# Designing a minibinder for a bacterial Fe-S cluster protein

The target is an Fe-S cluster protein from candidate phyla bacteria.

Target sequence: MTDEVMARAVSGPGSSTSRRGPLLYSDVIRERWRRPRFRGDLPGASAVAEDVNPLCGDRVRLMLALADDRVAGARFVGDSCAICTASADVVAELVVGRSRVEALTVDAADVLAVLQADIRPTRMRCVTLPLSVLAAALKGKR

Starting binder sequence: MSEEEKLRELKEIIEEFEEIYELYEMVVEAPDISPEERYEMLMRIRRDLVRNIRRFRRFLRRLRQ

Folding the sequences together gives this model.
Amino acid sequence: MTDEVMARAVSGPGSSTSRRGPLLYSDVIRERWRRPRFRGDLPGASAVAEDVNPLCGDRVRLMLALADDRVAGARFVGDSCAICTASADVVAELVVGRSRVEALTVDAADVLAVLQADIRPTRMRCVTLPLSVLAAALKGKR
Amino acid sequence: MSEEEKLRELKEIIEEFEEIYELYEMVVEAPDISPEERYEMLMRIRRDLVRNIRRFRRFLRRLRQ
């Protein structure tokens, strides 16, 4: 049962006047921050990297299980804003099942398409930090 | 720092506070989460808040130079 269905049952019909401007996050970013699918440790990971965005201090560690040159599993942890958390979750999702070469082709446009978001230039490093960590975990092989 | 750099950094700090507050509202208003899930979400929000407060305090110290 979705939150929207519950809200409708309790509060009744129609939209209310909001004092806030447009939402800062897409629905996808909010959901992935609330319920990330790939956050956590990956015991026995064979490829691991971690990095920090020096401007804001966002930190991401990506853990990959590689089997026969294919990403068999992925997990991430870190202290990061909602955009970076959602991006890391998307990166982990996109790379599972891919070969090393294919995983390295994942780029910011791929991530942004999944996030369904137009990210402000000042926040674009939140999107790209997990991609740089991915490249480091795979040791830049391409 | 130039005036443009000061305004840009201040804008980024304010934007981060607004984003943190939006996440807080989402957690408070969520009807179907467990107390454990809510606590974990609030702890993530707290870490983000403290980090941005520290960023703001460093910014203020640089303004005094």
């Amino acid at each position: 049962m979705t939150d929207e269905v519950m809200a409708r049952a309790v509060s009744g019909p129609g939209s209310s006047t909001s004092r806030r401007g447009p939402l800062l996050y897409s629905d996808v970013i909010r959901e992935r921050w609330r319920r990330p699918r790939f956050r956590g440790d990956l015991p026995g990971a064979s490829a691991v990297a971690e990095d920090v965005n020096p401007l804001c201090g966002d930190r991401v560690r990506l853990m990959l299980a590689l089997a026969d040159d294919r990403v068999a599993g992925a997990r991430f942890v870190g202290d990061s804003c909602a955009i970076c958390t959602a991006s890391a979750d998307v990166v982990a999702e996109l790379v599972v099942g891919r070969s090393r070469v294919e995983a390295l082709t994942v780029d910011a446009a791929d991530v942004l398409a999944v996030l369904q978001a137009d990210i402000r230039p000042t926040r674009m490093r939140c999107v790209t930090l997990p991609l740089s960590v991915l490249a480091a975990a795979l040791k830049g092989k391409r | 720092m130039s005036e443009e750099e000061k305004l840009r950094e201040l804008k980024e700090i304010i934007e981060e506070f607004e984003e943190i507050y939006e996440l807080y509202e989402m957690v408070v208003e969520a009807p179907d989460i467990s107390p454990e899930e809510r606590y974990e979400m609030l702890m993530r929000i707290r870490r983000d808040l403290v980090r941005n407060i520290r960023r703001f305090r460093r910014f203020l110290r640089r303004l005094r130079q």

However plausible they seem, all structures and binding effects here are computed, not measured.

## 1. E19K+E25K

The first reference is the starting binder, which has no reliably modelled position on the target. What is the net effect on binding when Glu19 and Glu25, in its first helix, become lysines?

Prediction: A net loss. The variant also fails to settle, so contacts offer no explanation. Added positive charge may suit this arginine-rich target poorly.

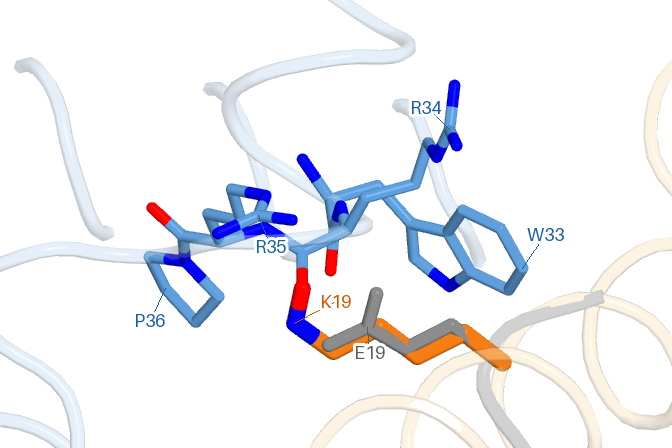
E19K near target Trp33, Arg34, Arg35 and Pro36, with the old binder overlaid on the new pose, the old side chain gray, the new one orange and target residues blue. Throughout, dashed lines are the polar contacts of just the one model drawn; the text follows the consensus of the predictions, so the two can differ.

## 2. R8E+R55F

Consider R8E+R55F, which replaces an arginine in each helix of the still unplaced binder. Does it raise, lower or preserve binding?

Prediction: It raises it, and this variant becomes the reference. A pose emerges in which Glu8 grazes target Arg120 and Phe55 has no consistent partner. Shedding positive charge may help, though neither substitution can be credited alone.

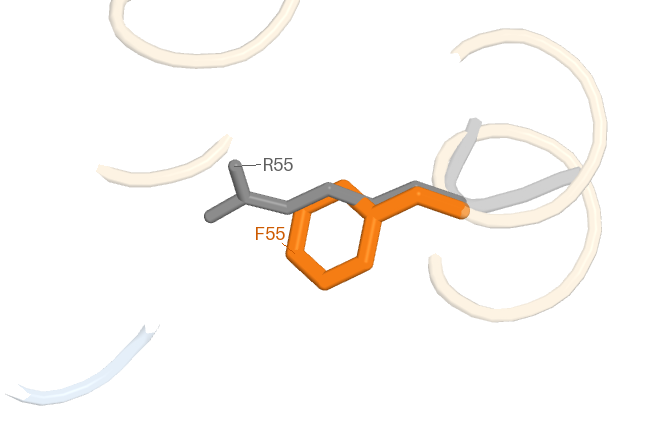
R55F, with the old binder overlaid on the new pose and no target residue near enough to draw.

## 3. M26Q+D32E

Binder Met26, in the first helix, rests against target Trp33 and Arg34, while Asp32, in the loop, makes no lasting contact. Is M26Q+D32E likely to make the binder stickier?

Prediction: No, likely less sticky. Gln26 only brushes target Arg30 and Arg34, and Glu32 finds no partner. Lost packing against the tryptophan is a plausible cause.

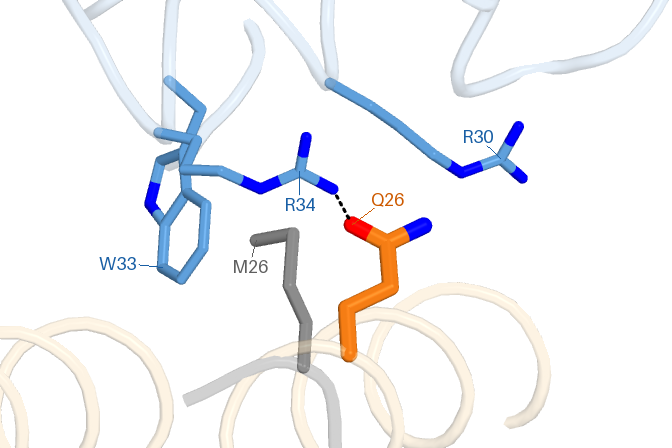
M26Q beside target Arg30, Trp33 and Arg34.

## 4. E15L+M26Q+R44W+R47K

In the binder's first helix, Glu15 has no steady partner and Met26 meets target Trp33 and Arg34. In the second, Arg44 lies against target Trp33 and Arg39 and hydrogen-bonds to the Trp33 backbone, while Arg47 pairs with target Asp79. Where does E15L+M26Q+R44W+R47K land relative to the reference?

Prediction: Far below it. No dependable pose remains. Several contacts are disturbed together, so the blame cannot be divided.

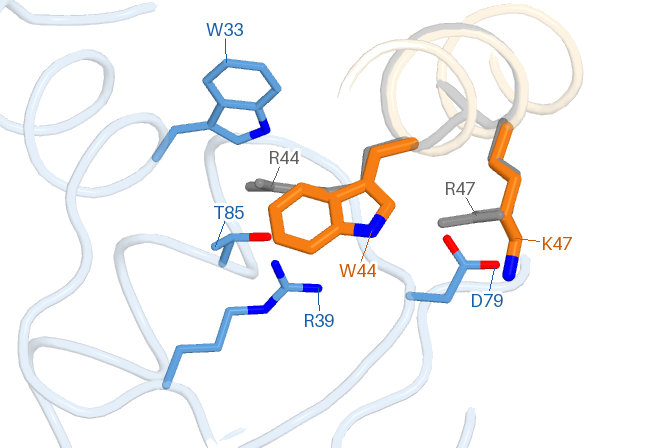
R44W and R47K overlaid on the reference pose, with target Trp33, Arg39, Asp79 and Thr85.

## 5. M26Q

Is M26Q alone, replacing the methionine that lies against target Trp33 and Arg34, a gain or a loss for binding?

Prediction: Seemingly a loss. The binder no longer docks convincingly. Glutamine is about as long as methionine, but its polar amide is probably a poorer partner for the tryptophan ring.

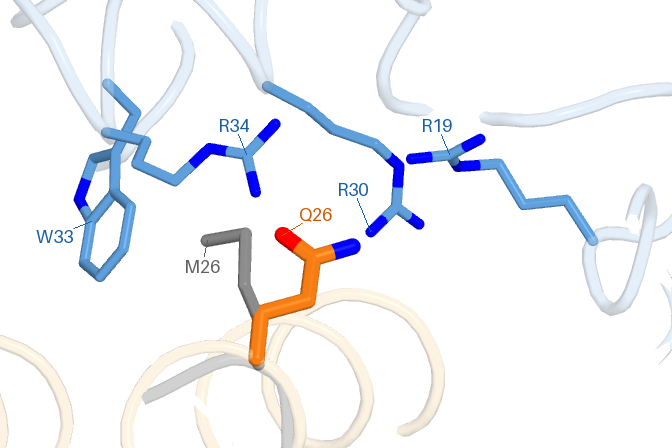
M26Q overlaid on the reference pose, with target Arg19, Arg30, Trp33 and Arg34.

## 6. M26E

What is the net effect when the same Met26, with its contacts to target Trp33 and Arg34, becomes glutamate?

Prediction: Essentially none, and the reference stays. Glu26 forms salt bridges with target Arg30 and Arg34, and binder Glu22 gains one with Arg30. Charge pairing appears to repay the lost packing, which neutral glutamine cannot do.

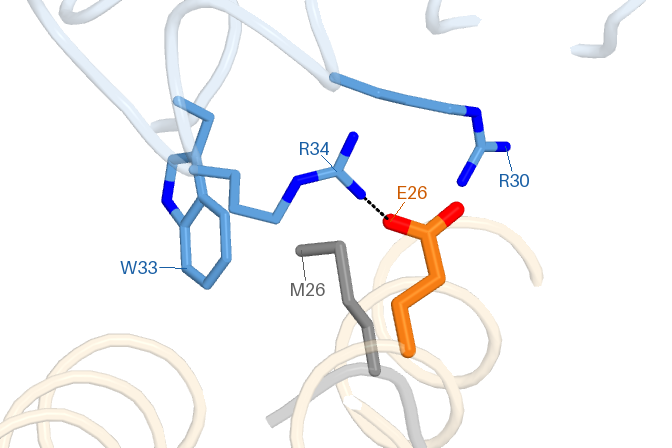
M26E with target Arg30, Trp33 and Arg34.

## 7. M41V

Consider M41V in the binder's second helix, where Met41 only skims target Trp33 and Arg34. Does it raise, lower or preserve binding?

Prediction: It lowers it sharply, and the pose becomes uncertain. So light a contact hardly explains the drop. Valine is shorter and branches near the backbone, so it may leave a gap or weaken the helix.

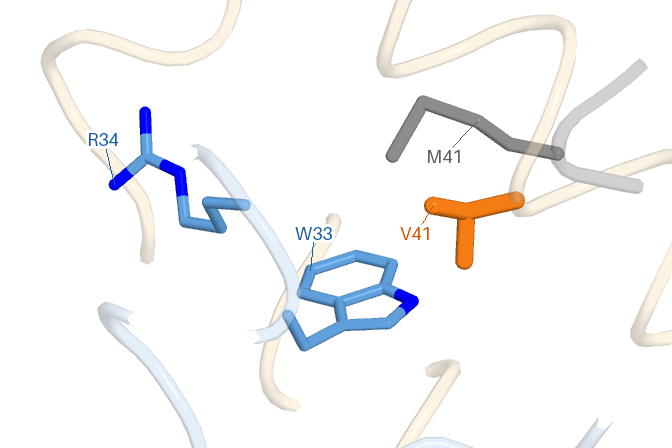
M41V near target Trp33 and Arg34.

## 8. E18P

Binder Glu18, midway along the first helix, has no consistent target contact. Is E18P likely to make the binder stickier?

Prediction: No, likely less sticky. The pose shifts, with Pro18 grazing target Arg20 and Leu24. Binder Glu22 gains a salt bridge to target Arg30, but Glu19 and Arg51 lose hydrogen bonds to the backbone of target Leu24 and Asp79, respectively. Proline may distort the helix, and it also removes a negative charge.

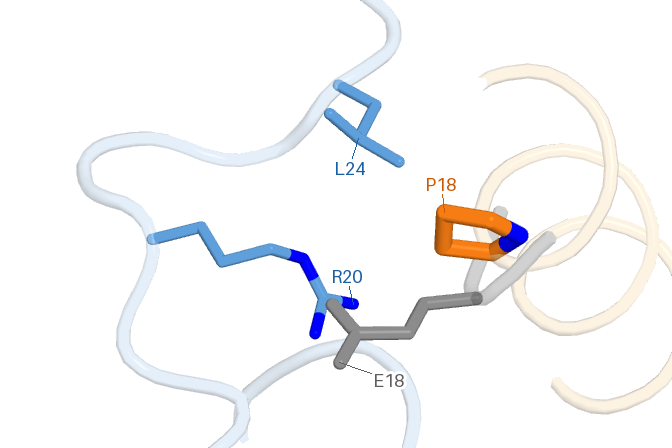
E18P near target Arg20 and Leu24.

## 9. E18Y+I20Y+L23M+R44V

Binder Glu18 and Ile20 lack steady target partners, Leu23 sits against target Tyr25 and Trp33, and Arg44 contacts target Trp33 and Arg39. Where does E18Y+I20Y+L23M+R44V land relative to the reference?

Prediction: Far below it. The variant has no trustworthy pose. Changing two neighbors of target Trp33, including the one bonded to its backbone, may be costly, but the tyrosines could also contribute.

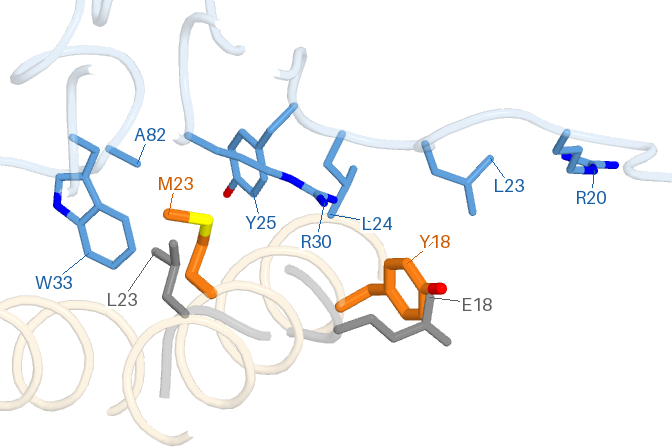
L23M and E18Y, with target residues including Leu24, Tyr25, Trp33 and Ala82.

## 10. E16R

Binder Glu16, in the first helix, leans on and hydrogen-bonds to target Tyr25 and forms a salt bridge with target Arg123. Is reversing its charge a gain or a loss?

Prediction: Seemingly a large gain, and E16R joins the reference. The pose shifts, and Arg16 lies against target Cys56, Cys81 and Arg123 while pairing with Asp58. Binder Glu19 takes over the bridge to target Arg123, giving up its bonds to Leu24, Tyr25 and Arg30. Binder Glu12 now meets target Arg123, and Arg51 meets target Gly57.

Arginine's reach to the acidic Asp58 probably outweighs the like charge nearby, especially with a glutamate still satisfying Arg123.

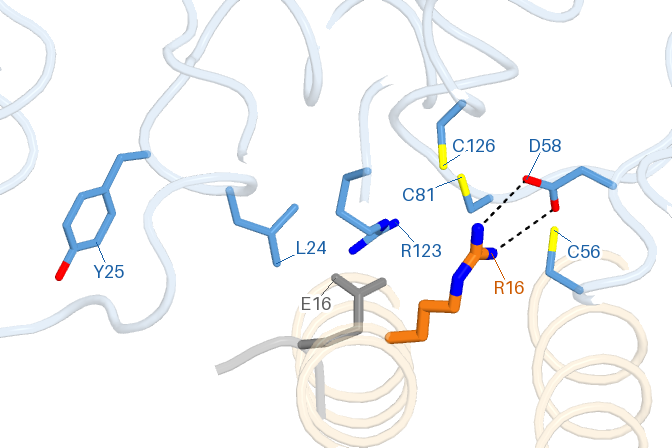
E16R among target Tyr25, Cys56, Asp58, Cys81 and Arg123.

## 11. L23Q+P31Y+F55Y+R62K

Binder Leu23 now nestles against target Trp33 and Ala82, and Phe55 against target Leu55 and Cys56. Pro31, in the loop, grazes target Arg34, and Arg62, near the binder's end, grazes target Leu55. What is the net effect of L23Q+P31Y+F55Y+R62K?

Prediction: A large net loss. Gln23 keeps Trp33 but loses Ala82, and binder Val27 also leaves Trp33, although Glu15 gains target Arg120. Tyr55 and Lys62 keep the old contacts, while Tyr31 has none that last. A polar amide in a hydrophobic patch is the leading suspect, but it is not tested alone.

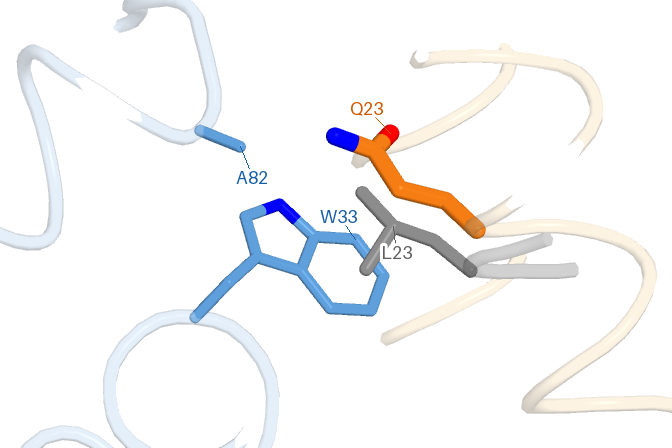
L23Q with target Trp33 and Ala82.

## 12. M26F

Consider M26F, at a methionine that now lies against target Arg30 and Trp33. Does it raise, lower or preserve binding?

Prediction: It roughly preserves it, and the reference is unchanged. Phe26 keeps both partners and adds target Arg34. Elsewhere, binder Glu15 meets target Arg120, and Arg51 pairs with target Asp79. The ring seems to supply much the same nonpolar surface as methionine, and the extra contacts bring no clear benefit.

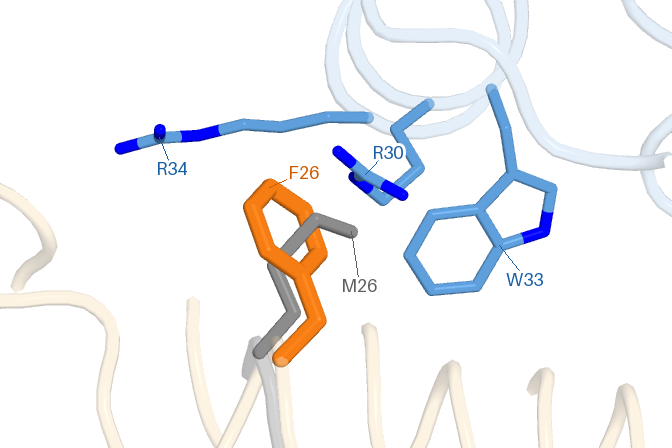
M26F against target Arg30, Trp33 and Arg34.

## 13. R16L+I33M

Binder Arg16 pairs with target Asp58 and touches Cys56, Cys81 and Arg123, while Ile33, in the binder's loop, brushes target Arg34. Is R16L+I33M likely to make the binder stickier?

Prediction: No, likely far less sticky. Leu16 retains only Arg123. Met33 sits more firmly on target Arg34, and binder Asp32 and Glu37 gain salt bridges to target Arg35 and Arg34, respectively. These apparently cannot replace the reach and charge of Arg16, a reading consistent with variant 10.

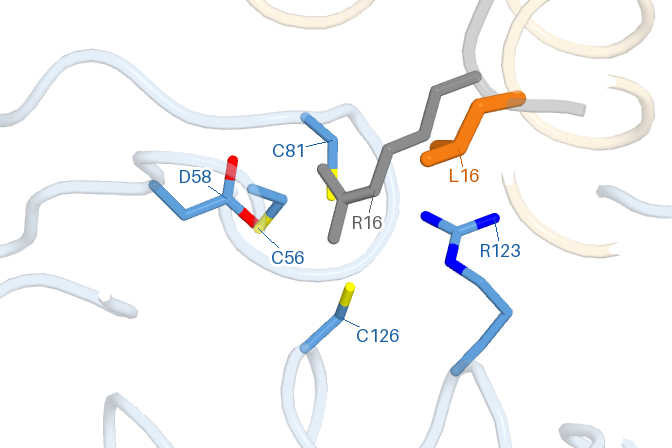
R16L with target Cys56, Asp58, Cys81 and Arg123.

## 14. E18K

Binder Glu18 still has no lasting target partner. Where does the E18K variant land relative to the reference?

Prediction: Far below it. Lys18 just reaches target Leu24, whose backbone gains a hydrogen bond from binder Glu22. Binder Glu12 loses its packing on target Arg123, and Arg51 lets go of target Ser80. Every variant that replaces Glu18 fares worse, suggesting that its negative charge helps even without a fixed partner.

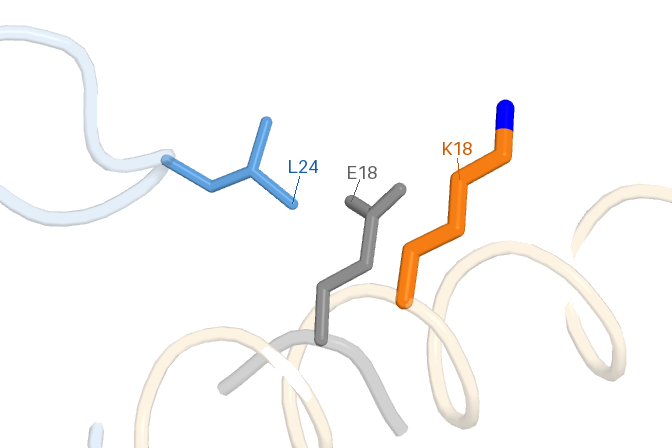
E18K near target Leu24.

## 15. R51N

Binder Arg51, in the second helix, lies against target Gly57, Asp79 and Ser80, pairs with Asp58 and hydrogen-bonds to the Ser80 backbone. Is R51N a gain or a loss?

Prediction: Seemingly neither, so Arg51 stays. Asn51 only skims target Cys56, Gly57 and Asp79. The contacts do not explain why so much can be given up so cheaply, though removing a positive charge may compensate.

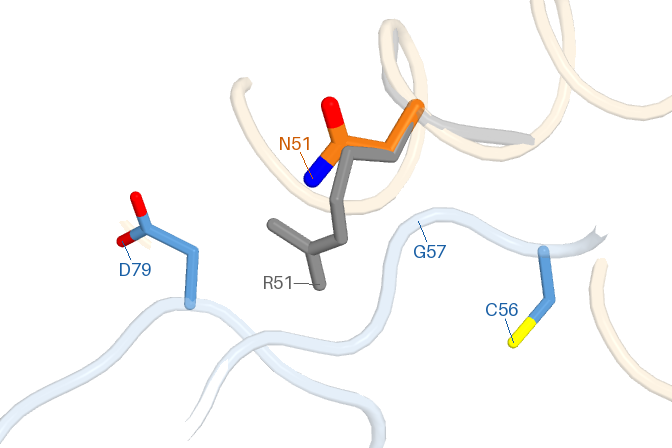
R51N near target Cys56, Gly57 and Asp79, with the old binder overlaid on the new pose.

## 16. E15L

Binder Glu15, in the first helix, now forms salt bridges with target Arg120 and Arg123. What is the net effect when it becomes leucine?

Prediction: A net loss. Leu15 rests on Arg120 but cannot pair with its charge, and binder Glu12 and Glu19 bridge to it instead. Binder Arg16 loses target Asp58 and Cys56, and Phe55 also loses Cys56. The glutamate may help hold the helix where Arg16 can reach its partners.

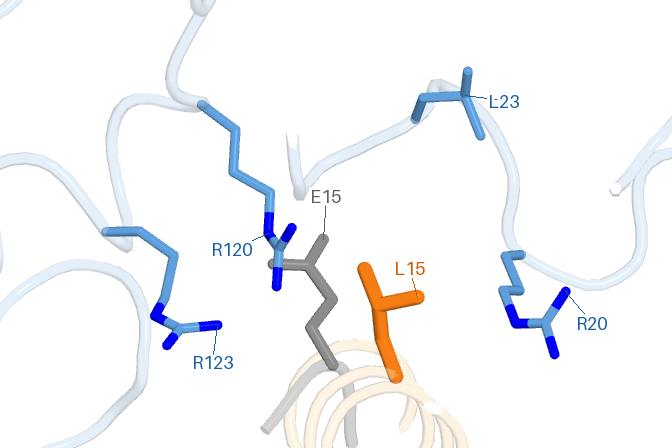
E15L with target Arg20, Leu23, Arg120 and Arg123.

## 17. K11E+M26F+M41L+R47N

Consider K11E+M26F+M41L+R47N. Binder Lys11 has no steady partner, Met26 meets target Arg30 and Trp33, Met41 meets target Trp33 and Arg34, and Arg47 pairs with target Asp79 close to the like-charged Arg39. Does the combination raise, lower or preserve binding?

Prediction: It raises it, and all four substitutions enter the reference. Glu11 grazes target Arg120, Phe26 adds Arg34, Leu41 keeps both contacts, and Asn47 only brushes Asp79. Binder Glu37 gains a salt bridge to target Arg34, and Glu15 packs against Arg120. Since M26F alone is neutral, the other substitutions probably matter, perhaps by reducing positive charge.

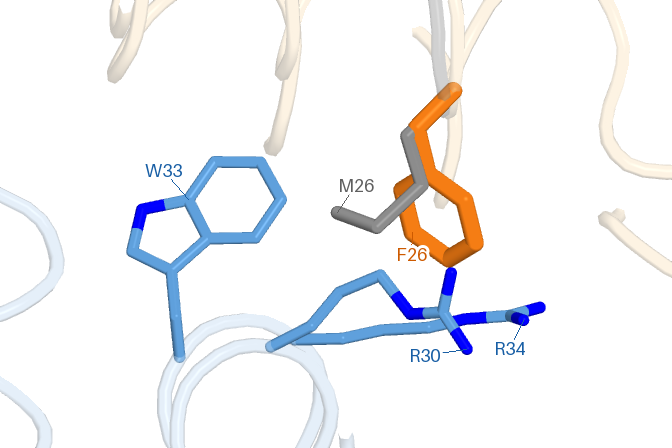
M26F with target Arg30, Trp33 and Arg34, the old binder overlaid on the new pose.

## 18. Y21I+F55R

Binder Tyr21, in the first helix, rests on target Val10, and Phe55, in the second, on target Leu55 and Cys56. Is Y21I+F55R likely to make the binder stickier?

Prediction: No, likely less sticky. Ile21 loses Val10, Arg55 keeps both neighbors, and binder Glu12 moves from target Arg123 to Thr122. The lost tyrosine contact, the charge placed on a nonpolar patch, or both may be responsible.

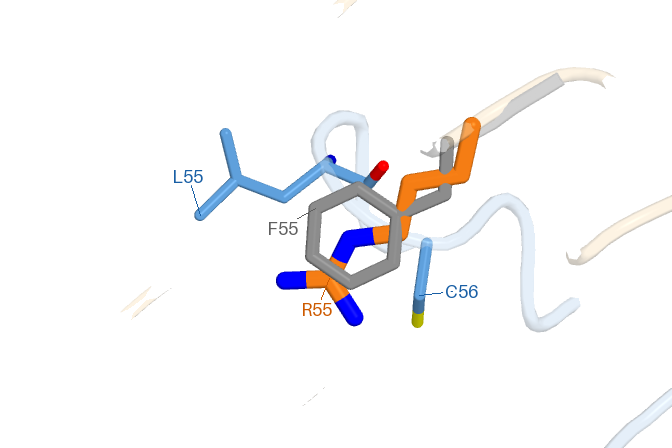
F55R against target Leu55 and Cys56.

## The final design and what the target wants

The best design is variant 17, carrying R8E+K11E+E16R+M26F+M41L+R47N+R55F. It has a confidently modelled interface and is predicted to bind far better than the start.

Final binder sequence: MSEEEKLEELEEIIERFEEIYELYEFVVEAPDISPEERYELLMRIRNDLVRNIRFFRRFLRRLRQ

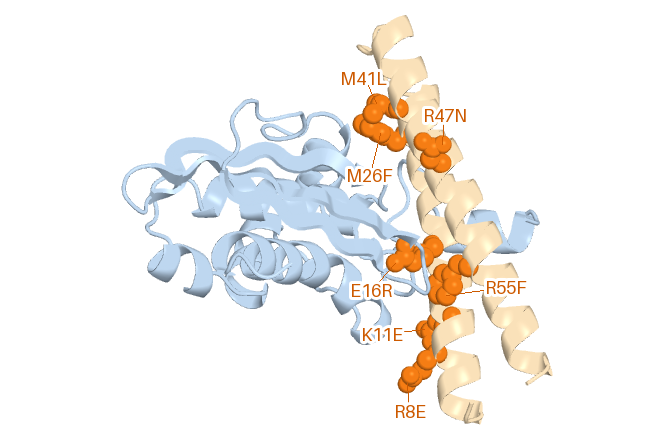
The final complex, with the target pale blue, the binder pale orange and side chains that differ from the start as orange spheres.

The predictions favor arginine at binder position 16, reaching past target Cys56 and Cys81 to Asp58. This is the only single substitution with a clear gain. Around it they favor acids: binder Glu12, Glu15, Glu18 and Glu19 pair in the final model with target Arg125, Arg120, Arg8 and Arg123, respectively. Binder Asp32, Glu37 and Glu40 serve the target's Arg34, Arg35 and Arg39 cluster.

They also favor nonpolar cover for target Trp33, supplied by binder Leu23, Phe26, Val27, Leu41 and Ile45, with Arg44 bonding to its backbone. Position 26 accepts methionine, phenylalanine or a salt-bridging glutamate, and position 41 appears to suit methionine or leucine. Binder Tyr21 and Phe55 cover smaller nonpolar patches, though their separate worth is untested. Arg51, despite its many contacts, can give way to asparagine.

The predictions argue against glutamine at binder position 26, valine at 41, leucine at 15, and proline or lysine at 18. More broadly, they discourage added positive charge unless it can reach an acidic partner on the target.